Nanobody variants against a bacterial MaoC/PaaZ C-terminal domain-containing protein

Target, MaoC/PaaZ C-terminal domain-containing protein: MLSPSEKKPSVGEALQPLDAGRIARSTLAFFGPASGDYHPIHLDIDVARSAGCDDVFAHGMLSMAYLARVLTNWVDQRQIRTLRGRFTAVTPIFGRPICSAVVTQISESSDGEQIATLELTTQLEDGTQTIFGSATVAI

Starting nanobody binder, numbered sequentially rather than by an antibody scheme: EVQLQASGGGLVQAGGSLRLSCAASRSIANVISAGWYRQAPGKQRELVASIFPGDITLYPDSVKGRFAISRDNAENTVYLQMNSLKPEDTAVYYCNTRQGRFRQFWGQGTQVTVSS

Here is the predicted structure of the unmutated complex.
């Protein structure tokens, strides 16, 4: 397991995961204005239920922010070259996302930078995988 | 490639306890997660416990407070302590490690049967 500030990862090493904690209604209420995503499906239970959900669920950008924190707990944000995510399920209110990353490749860019490629994933308490992502980080 | 061997299943009366073990052929210190799943006849396989680096653990509500996952990295072994067992816990139990999106490894199942 890599600790903060380590610069020499090996392929196959997992980063310290992020335990995002249980998402509260206030979490979503604050994230709306912070992100500019005001869609009521994240705040209004009646809207969420009309869309087929039991309750409101997290903004996609909030979930991406949690993934980014796995990286920024390890490196300076300026070292992150790419970060992508594919959503495979909603993250419901009161869910507890655990965000994980593993180094899958070490390579060299055309500039001579050493680049770590990582796979990222987020899992809920019931085992649901909500995001599969990838990132590249200068090391 | 990782080989996983699960053991510790058996027949137990309701209210009893069992401890499952899952021995891995390679280090488990850097897996994304290790976990235990179960599958009862006619049901889908479901997660019962996960453990992540830093010993972060997750449990679904159906077993929270009764089951405890742990690991011993020196022995490359993951454990599931099952207490206060109920007939509804009857299933084949499988251990798993995840090392990437397409790199999951599964043990053979071990039967747990809880009688009333």
């Amino acid at each position: 397991m890599l600790s903060p500030s380590e610069k020499k990862p090996s392929v196959g090493e997992a980063l310290q995961p992020l335990d995002a904690g249980r998402i509260a209604r206030s979490t979503l209420a604050f994230f709306g204005p912070a992100s500019g995503d005001y869609h009521p499906i994240h705040l209004d239970i009646d809207v969420a239920r009309s869309a087929g959900c039991d309750d409101v669920f997290a903004h996609g950008m909030l979930s991406m922010a949690y993934l980014a924190r796995v990286l920024t707990n390890w490196v300076d944000q300026r070292q992150i070259r790419t970060l992508r995510g594919r959503f495979t399920a909603v993250t419901p209110i009161f869910g507890r996302p655990i965000c994980s990353a593993v180094v899958t490749q070490i390579s060299e860019s055309s500039d001579g930078e050493q680049i770590a490629t990582l796979e990222l994933t987020t899992q809920l308490e019931d085992g649901t995988q909500t995001i599969f992502g990838s990132a590249t980080v200068a090391i | 490639e990782v080989q996983l061997q699960a053991s510790g299943g058996g027949l137990v009366q309701a209210g009893g306890s069992l401890r499952l073990s899952c021995a891995a052929s390679r280090s488990i210190a850097n897996v994304i997660s290790a976990g235990w799943y179960r599958q009862a006849p006619g049901k889908q396989r479901e997660l019962v416990a996960s453990i992540f680096p830093g010993d972060i653990t997750l449990y679904p509500d159906s077993v929270k407070g009764r089951f405890a996952i742990s690991r011993d990295n020196a022995e490359n072994t993951v454990y599931l302590q099952m207490n206060s067992l109920k007939p509804e816990d009857t299933a084949v139990y499988y251990c798993n490690t995840r090392q990437g999106r397409f790199r999951q490894f599964w043990g053979q199942g071990t039967q747990v049967t809880v009688s009333s």

All structures and binding outcomes here were computed predictions, and none was checked by experiment.

Variant 1. With isoleucine 32 to valine in CDR1 and glycine 100 to serine in CDR3, the binder's predicted affinity rose above that of the starting design. Val32 rested against target Val102, as the larger isoleucine had. Binder Gly100 had only grazed target Glu119, and serine grazed both Glu119 and Val102. These small differences did not explain the gain, and neither change was tested alone. The variant became the reference.

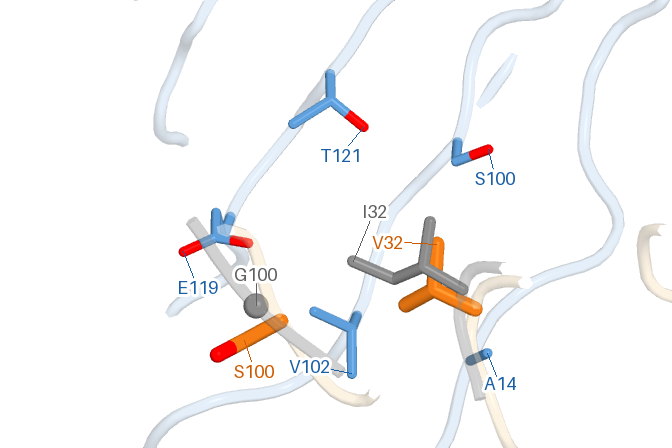
Isoleucine 32 to valine and glycine 100 to serine, with old side chains in gray, new ones in orange, and target residues including Val102 and Glu119 in blue. Only one of the repeated predictions is pictured each time, with dashes for its possible hydrogen bonds; the text goes by what most predictions agree on, which may be fewer bonds.

Variant 2. Isoleucine 56 to valine with tyrosine 59 to phenylalanine, both in CDR2, had essentially no effect on predicted binding. Ile56 had leaned on target Ile98, whereas valine lay against target Pro17, exchanging one nonpolar partner for another. Binder residue 59 only brushed target Glu125, with or without its hydroxyl. The reference was kept.

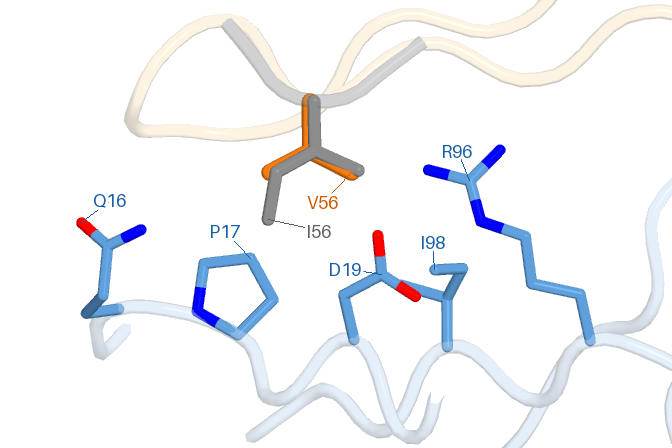
Isoleucine 56 to valine, shown with target Pro17, Arg96 and Ile98.

Variant 3. Leucine 58 to valine in CDR2 with arginine 101 to lysine in CDR3 seemed to diminish predicted affinity sharply. Leu58 had nestled against target Arg96, Ile98, Gln123 and Glu125. Arg101 had hydrogen-bonded through its backbone to target Glu119 and lain against that residue and target Phe132. The variant could not be placed reliably on the target, so its contacts were unknown and the loss could not be assigned to either change. Both were dropped.

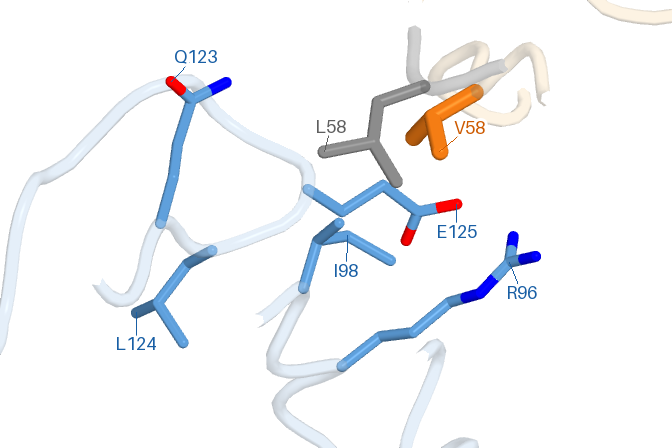
Leucine 58 to valine, shown with target Arg96, Ile98, Gln123 and Glu125.

Variant 4. The modelled affinity conferred by leucine 58 to threonine exceeded that of the reference. The shorter side chain stayed against target Ile98 and Glu125 but gave up leucine's packing with Arg96 and Gln123. Elsewhere, a hydrogen bond formed between the backbones of binder Asn30 and target Ala14. Threonine carries both a methyl and a hydroxyl, which may have suited a site where a hydrophobic residue sits among charged ones. This became the reference.

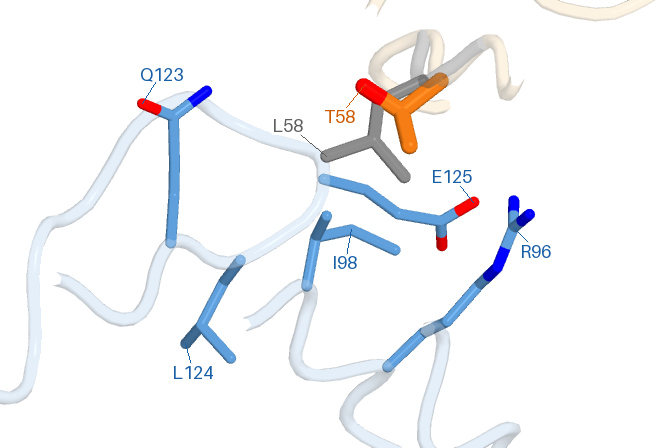
Leucine 58 to threonine beside target Arg96, Ile98, Gln123 and Glu125.

Variant 5. With proline 53 to isoleucine in CDR2 and serine 100 to tryptophan in CDR3, predicted affinity fell steeply. Pro53 had sat on target Pro17 and made a backbone hydrogen bond to target Gln16, while isoleucine met target Ala14 instead. Tryptophan spread over target Ser100, Ala101, Val102, Glu119 and Thr121, a surface the serine had hardly reached. The binder shifted, gaining contacts at target Gln123 but losing the Val32 packing and the backbone hydrogen bonds from its Asn30 and Thr57 to target Ala14 and Arg96. The bulky ring may have displaced the binder, though removing the rigid proline could also have contributed. The reference stood.

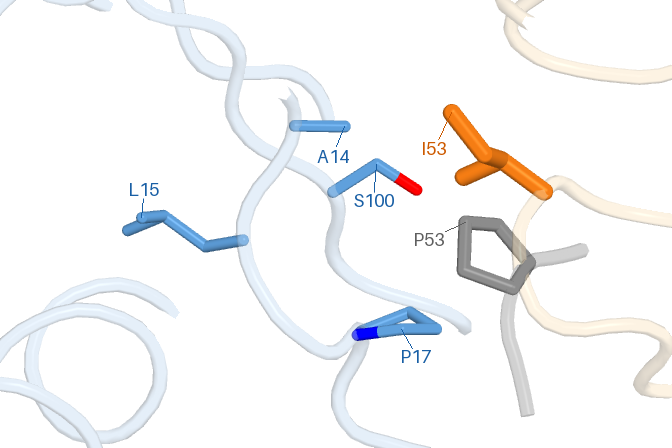
Proline 53 to isoleucine, shown with target Ala14, Leu15 and Pro17.

Variant 6. Tyrosine 59 to alanine in CDR2 with arginine 98 to aspartate in CDR3 was computed to be strongly unfavorable. The old residues had only skimmed target Glu125 and Gln129, respectively. The binder adopted a different pose, in which Ala59 had no stable partner and Asp98 lay near the like charge of target Asp37. Such light original contacts did not explain the rearrangement. Neither change was kept.

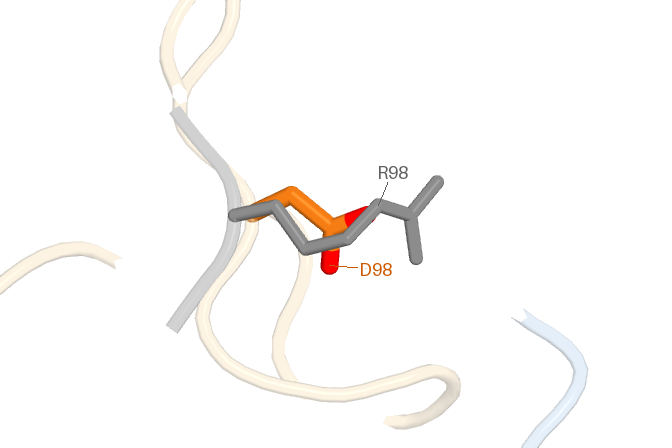
Arginine 98 to aspartate, with the old binder laid onto the new pose and no target residue near enough to draw.

Variant 7. Arginine 101 to isoleucine seemed to diminish modelled affinity greatly. The backbone hydrogen bond to target Glu119 and the packing against target Phe132 gave way to a different pose, with isoleucine just reaching target Met61 and Leu83. Arginine's long chain and flat, charged tip probably suited an aromatic ring beside an acidic residue in a way that a short, branched hydrocarbon could not. Arg101 was retained.

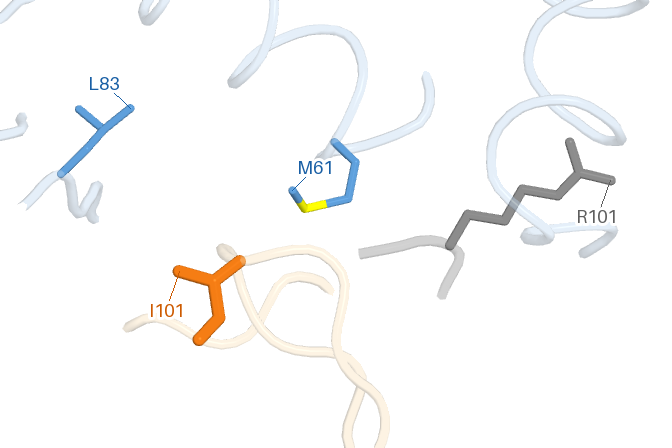
Arginine 101 to isoleucine near target Met61 and Leu83, with the old binder laid onto the new pose.

Variant 8. The predicted affinity conferred by serine 33 to asparagine in CDR1 and glutamine 99 to phenylalanine in CDR3 exceeded that of the reference. Ser33 had lacked a consistent partner, but the longer asparagine hydrogen-bonded to target Gln123, whose amide can both donate and accept. Phe99, like the glutamine, only grazed target Val102. Binder Asn30 gained packing against target Gly12 and lost its backbone-to-backbone bond with target Ala14. The bond to Gln123 was a plausible source of the gain, although the changes were not separated. Both entered the reference.

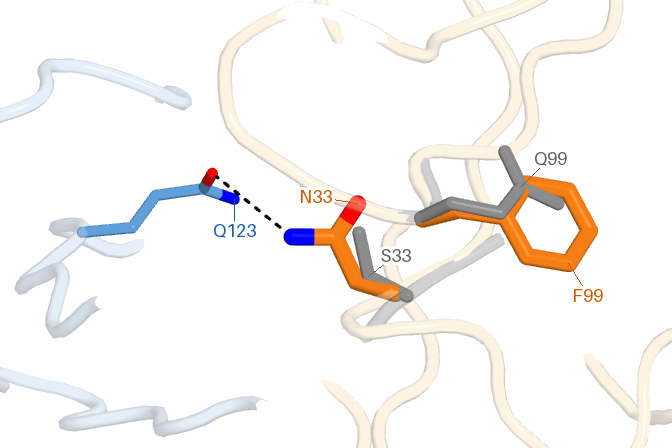
Serine 33 to asparagine and glutamine 99 to phenylalanine, shown with target Gln123.

Variant 9. With alanine 34 to serine in CDR1 and phenylalanine 102 to glycine in CDR3, computed affinity fell. Neither position touched the target consistently, before or after. CDR2 gained some packing, but binder Val32 came away from target Val102 and binder Arg101 from target Phe132. The effect therefore looked indirect, perhaps arising from a more flexible CDR3 or altered support beneath the loops. The reference was unchanged.

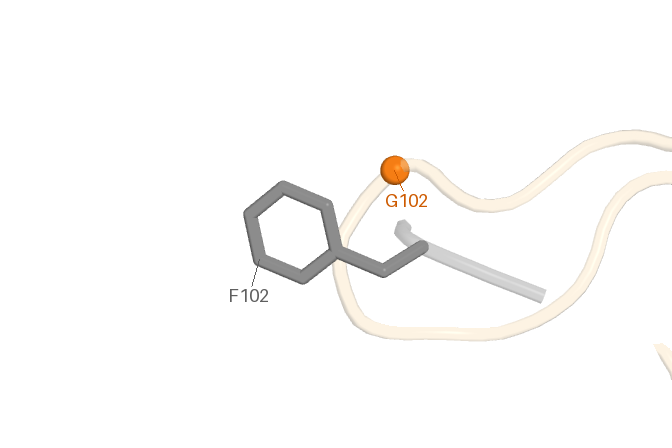
Phenylalanine 102 to glycine, with no target residue close enough to draw.

Variant 10. Threonine 58 to isoleucine was unfavorable for predicted binding. Both side chains lay against target Ile98 and Glu125. Binder Leu47 picked up target Gly127, while binder Asn30 lost its packing with target Gly12. Since both residues branch at the beta carbon, threonine's advantage probably came from its smaller size or its hydroxyl, consistent with its earlier edge over leucine. Thr58 stayed.

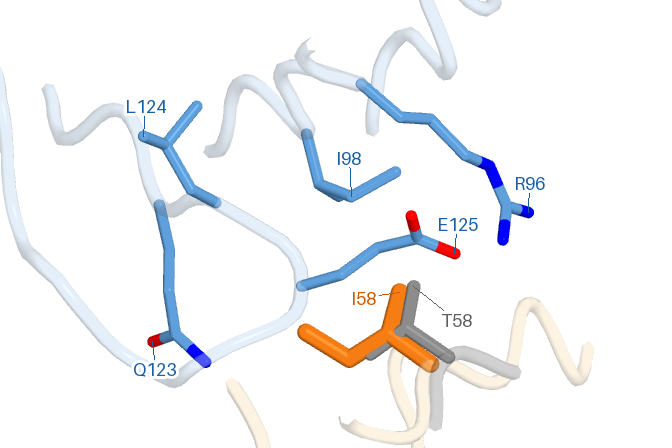
Threonine 58 to isoleucine beside target Arg96, Ile98, Gln123 and Glu125.

Variant 11. Phenylalanine 52 to methionine in CDR2 with serine 100 to tryptophan in CDR3 seemed to diminish expected affinity severely. Phe52 had covered target Ile98, and binder Ser100 had lightly touched target Val102 and Glu119. No dependable model of the complex emerged. Losing the flat ring at 52, adding bulk at 100, or both could have been responsible. The variant was set aside.

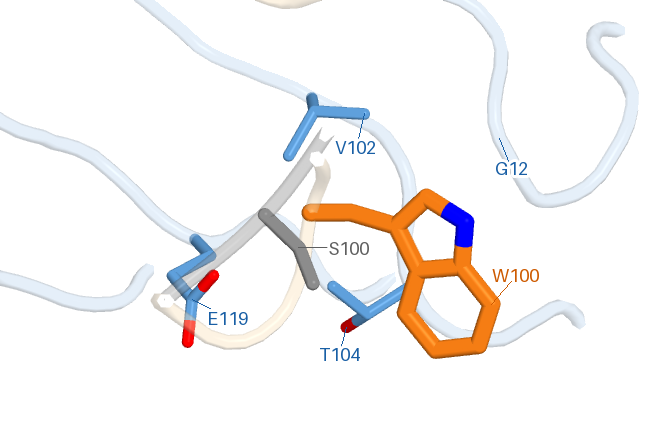
Serine 100 to tryptophan, shown with target Gly12, Val102, Thr104 and Glu119.

Variant 12. The computed affinity conferred by asparagine 30 to arginine and asparagine 33 to phenylalanine, both in CDR1, trailed far behind that of the reference. Asn30 had fitted against target Gly12 and Glu13 and hydrogen-bonded to the backbone of target Ala14. Arginine kept Gly12 and formed a salt bridge with target Glu119. Phe33 lost the asparagine's bond to target Gln123 and lay on target Asp126 and Gly127. The binder shifted, with its Val32, Ser50 and Pro53 giving up their contacts with target Val102, Gln123 and Pro17, respectively. The salt bridge and new backbone bonds apparently did not compensate, and neither change was carried forward.

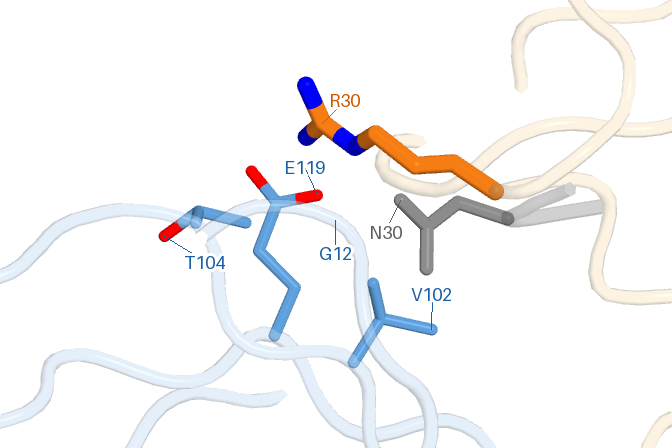
Asparagine 30 to arginine near target Gly12, Val102 and Glu119, with the old binder laid onto the new pose.

Variant 13. With serine 100 to leucine, the binder's predicted affinity fell a long way. Leucine pressed against target Val102, which serine had only brushed, and binder Phe102 replaced Arg101 against target Phe132. Here a large side chain at 100 was costly by itself, in keeping with both tryptophan variants, possibly because it disturbed the seating of neighboring Arg101. The serine was kept.

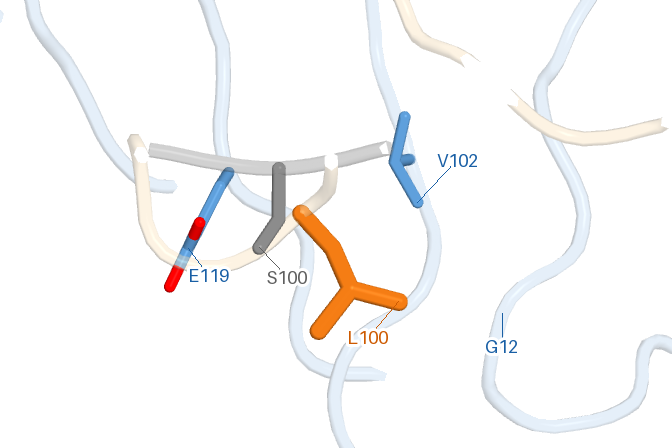
Serine 100 to leucine beside target Gly12, Val102 and Glu119.

Variant 14. Asparagine 30 to aspartate with phenylalanine 52 to leucine was predicted to be highly unfavorable. Asn30's close fit against target Gly12 to Ala14 became faint contacts around target Gly12 and Val102. Leu52 met target Gln123, whereas phenylalanine had covered Ile98. The pose slid, separating binder Val32, Leu47 and Thr57 from target Val102, Asp126 and Arg96, respectively. A negative charge near target Glu13 and the missing aromatic ring were both possible causes. The reference stood.

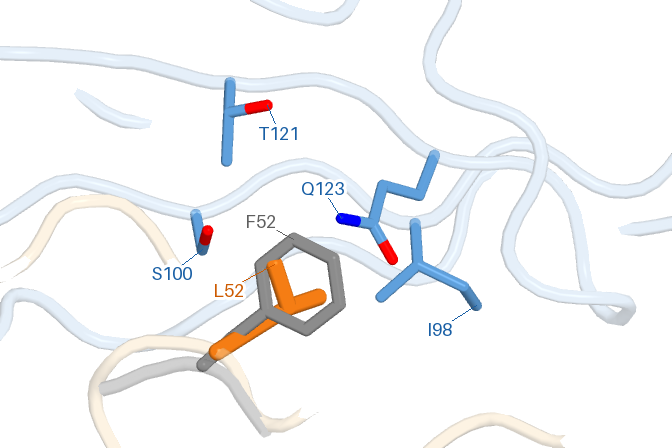
Phenylalanine 52 to leucine near target Ile98, Thr121 and Gln123, with the old binder laid onto the new pose.

Variant 15. Serine 50 to alanine with threonine 58 to valine, both in CDR2, seemed to diminish predicted affinity drastically. Ser50 had hydrogen-bonded to target Gln123, and Thr58 had rested on target Ile98 and Glu125. The variant's placement was too uncertain to read new contacts. Each change removed a hydroxyl with little difference in size, suggesting that at least one of those groups mattered. Both changes were discarded.

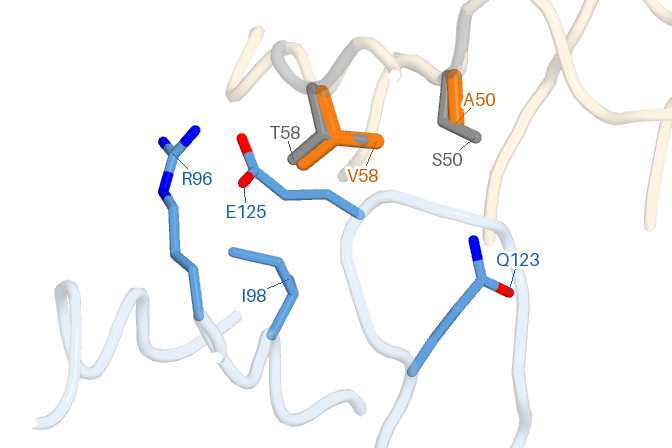
Threonine 58 to valine and serine 50 to alanine near target Arg96, Ile98, Gln123 and Glu125, with the variant laid onto the earlier design's pose.

Variant 16. The modelled affinity conferred by valine 32 to alanine and tyrosine 59 to valine trailed that of the reference. Alanine only skimmed target Ala14, Ser100 and Val102, where valine had sat firmly against Val102. Binder residue 59 remained at the fringe of target Glu125. Binder Pro60 gained packing with target Asp126, but Asn30 lost its packing with target Gly12 and Asn33 its bond to target Gln123. Alanine may have been too small to seat CDR1, though an effect from position 59 was not excluded. The reference was kept.

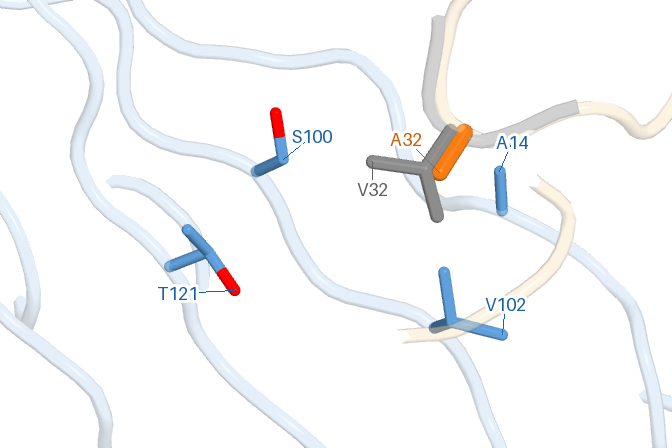
Valine 32 to alanine beside target Ala14, Ser100, Val102 and Thr121.

The best design overall was variant 8, which had a confidently modelled interface and was predicted to bind far better than the starting nanobody. It carried isoleucine 32 to valine, serine 33 to asparagine, leucine 58 to threonine, glutamine 99 to phenylalanine and glycine 100 to serine.

Final sequence: EVQLQASGGGLVQAGGSLRLSCAASRSIANVVNAGWYRQAPGKQRELVASIFPGDITTYPDSVKGRFAISRDNAENTVYLQMNSLKPEDTAVYYCNTRFSRFRQFWGQGTQVTVSS

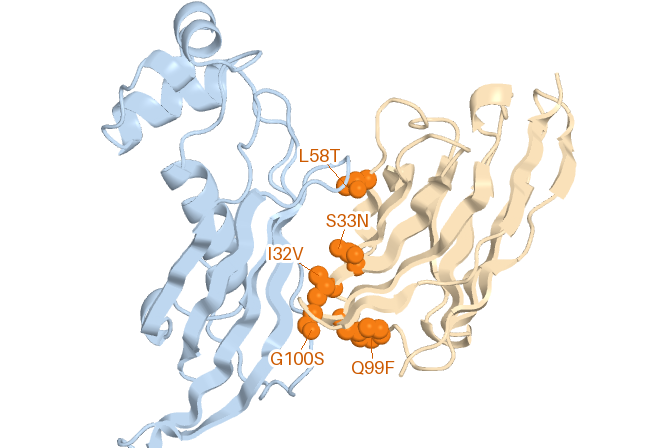
The whole final complex, with the target in pale blue, the binder in pale orange and the side chains that differ from the start as orange spheres.

Against this target, the predictions favored modest nonpolar contacts interspersed with hydrogen bonds. Binder Val32 covered target Val102, Phe52 covered target Ile98, and Pro53 and Ile56 met target Pro17. Small, neutral polar side chains supplied hydrogen bonds, from binder Asn33 and Ser50 to target Gln123 and from Asn30 to the backbone of target Ala14. These binder positions were changed only in pairs, so their individual preferences remained tentative. Binder Thr57 added a backbone bond to target Arg96, and the framework contributed Leu47 against target Asp126 and a salt bridge from Lys64 to target Glu125.

The clearest predicted preferences came from single changes in the binder: threonine over leucine or isoleucine at 58, serine over leucine at 100, and arginine over isoleucine at 101, where it lay against target Phe132 despite the nearby positive charge of target Arg86. The predictions argued against bulk at 100 and, less directly, against removing the polar groups facing target Gln123 or the aromatic ring at 52. They favored preserving these contacts over adding packing or a salt bridge at their expense.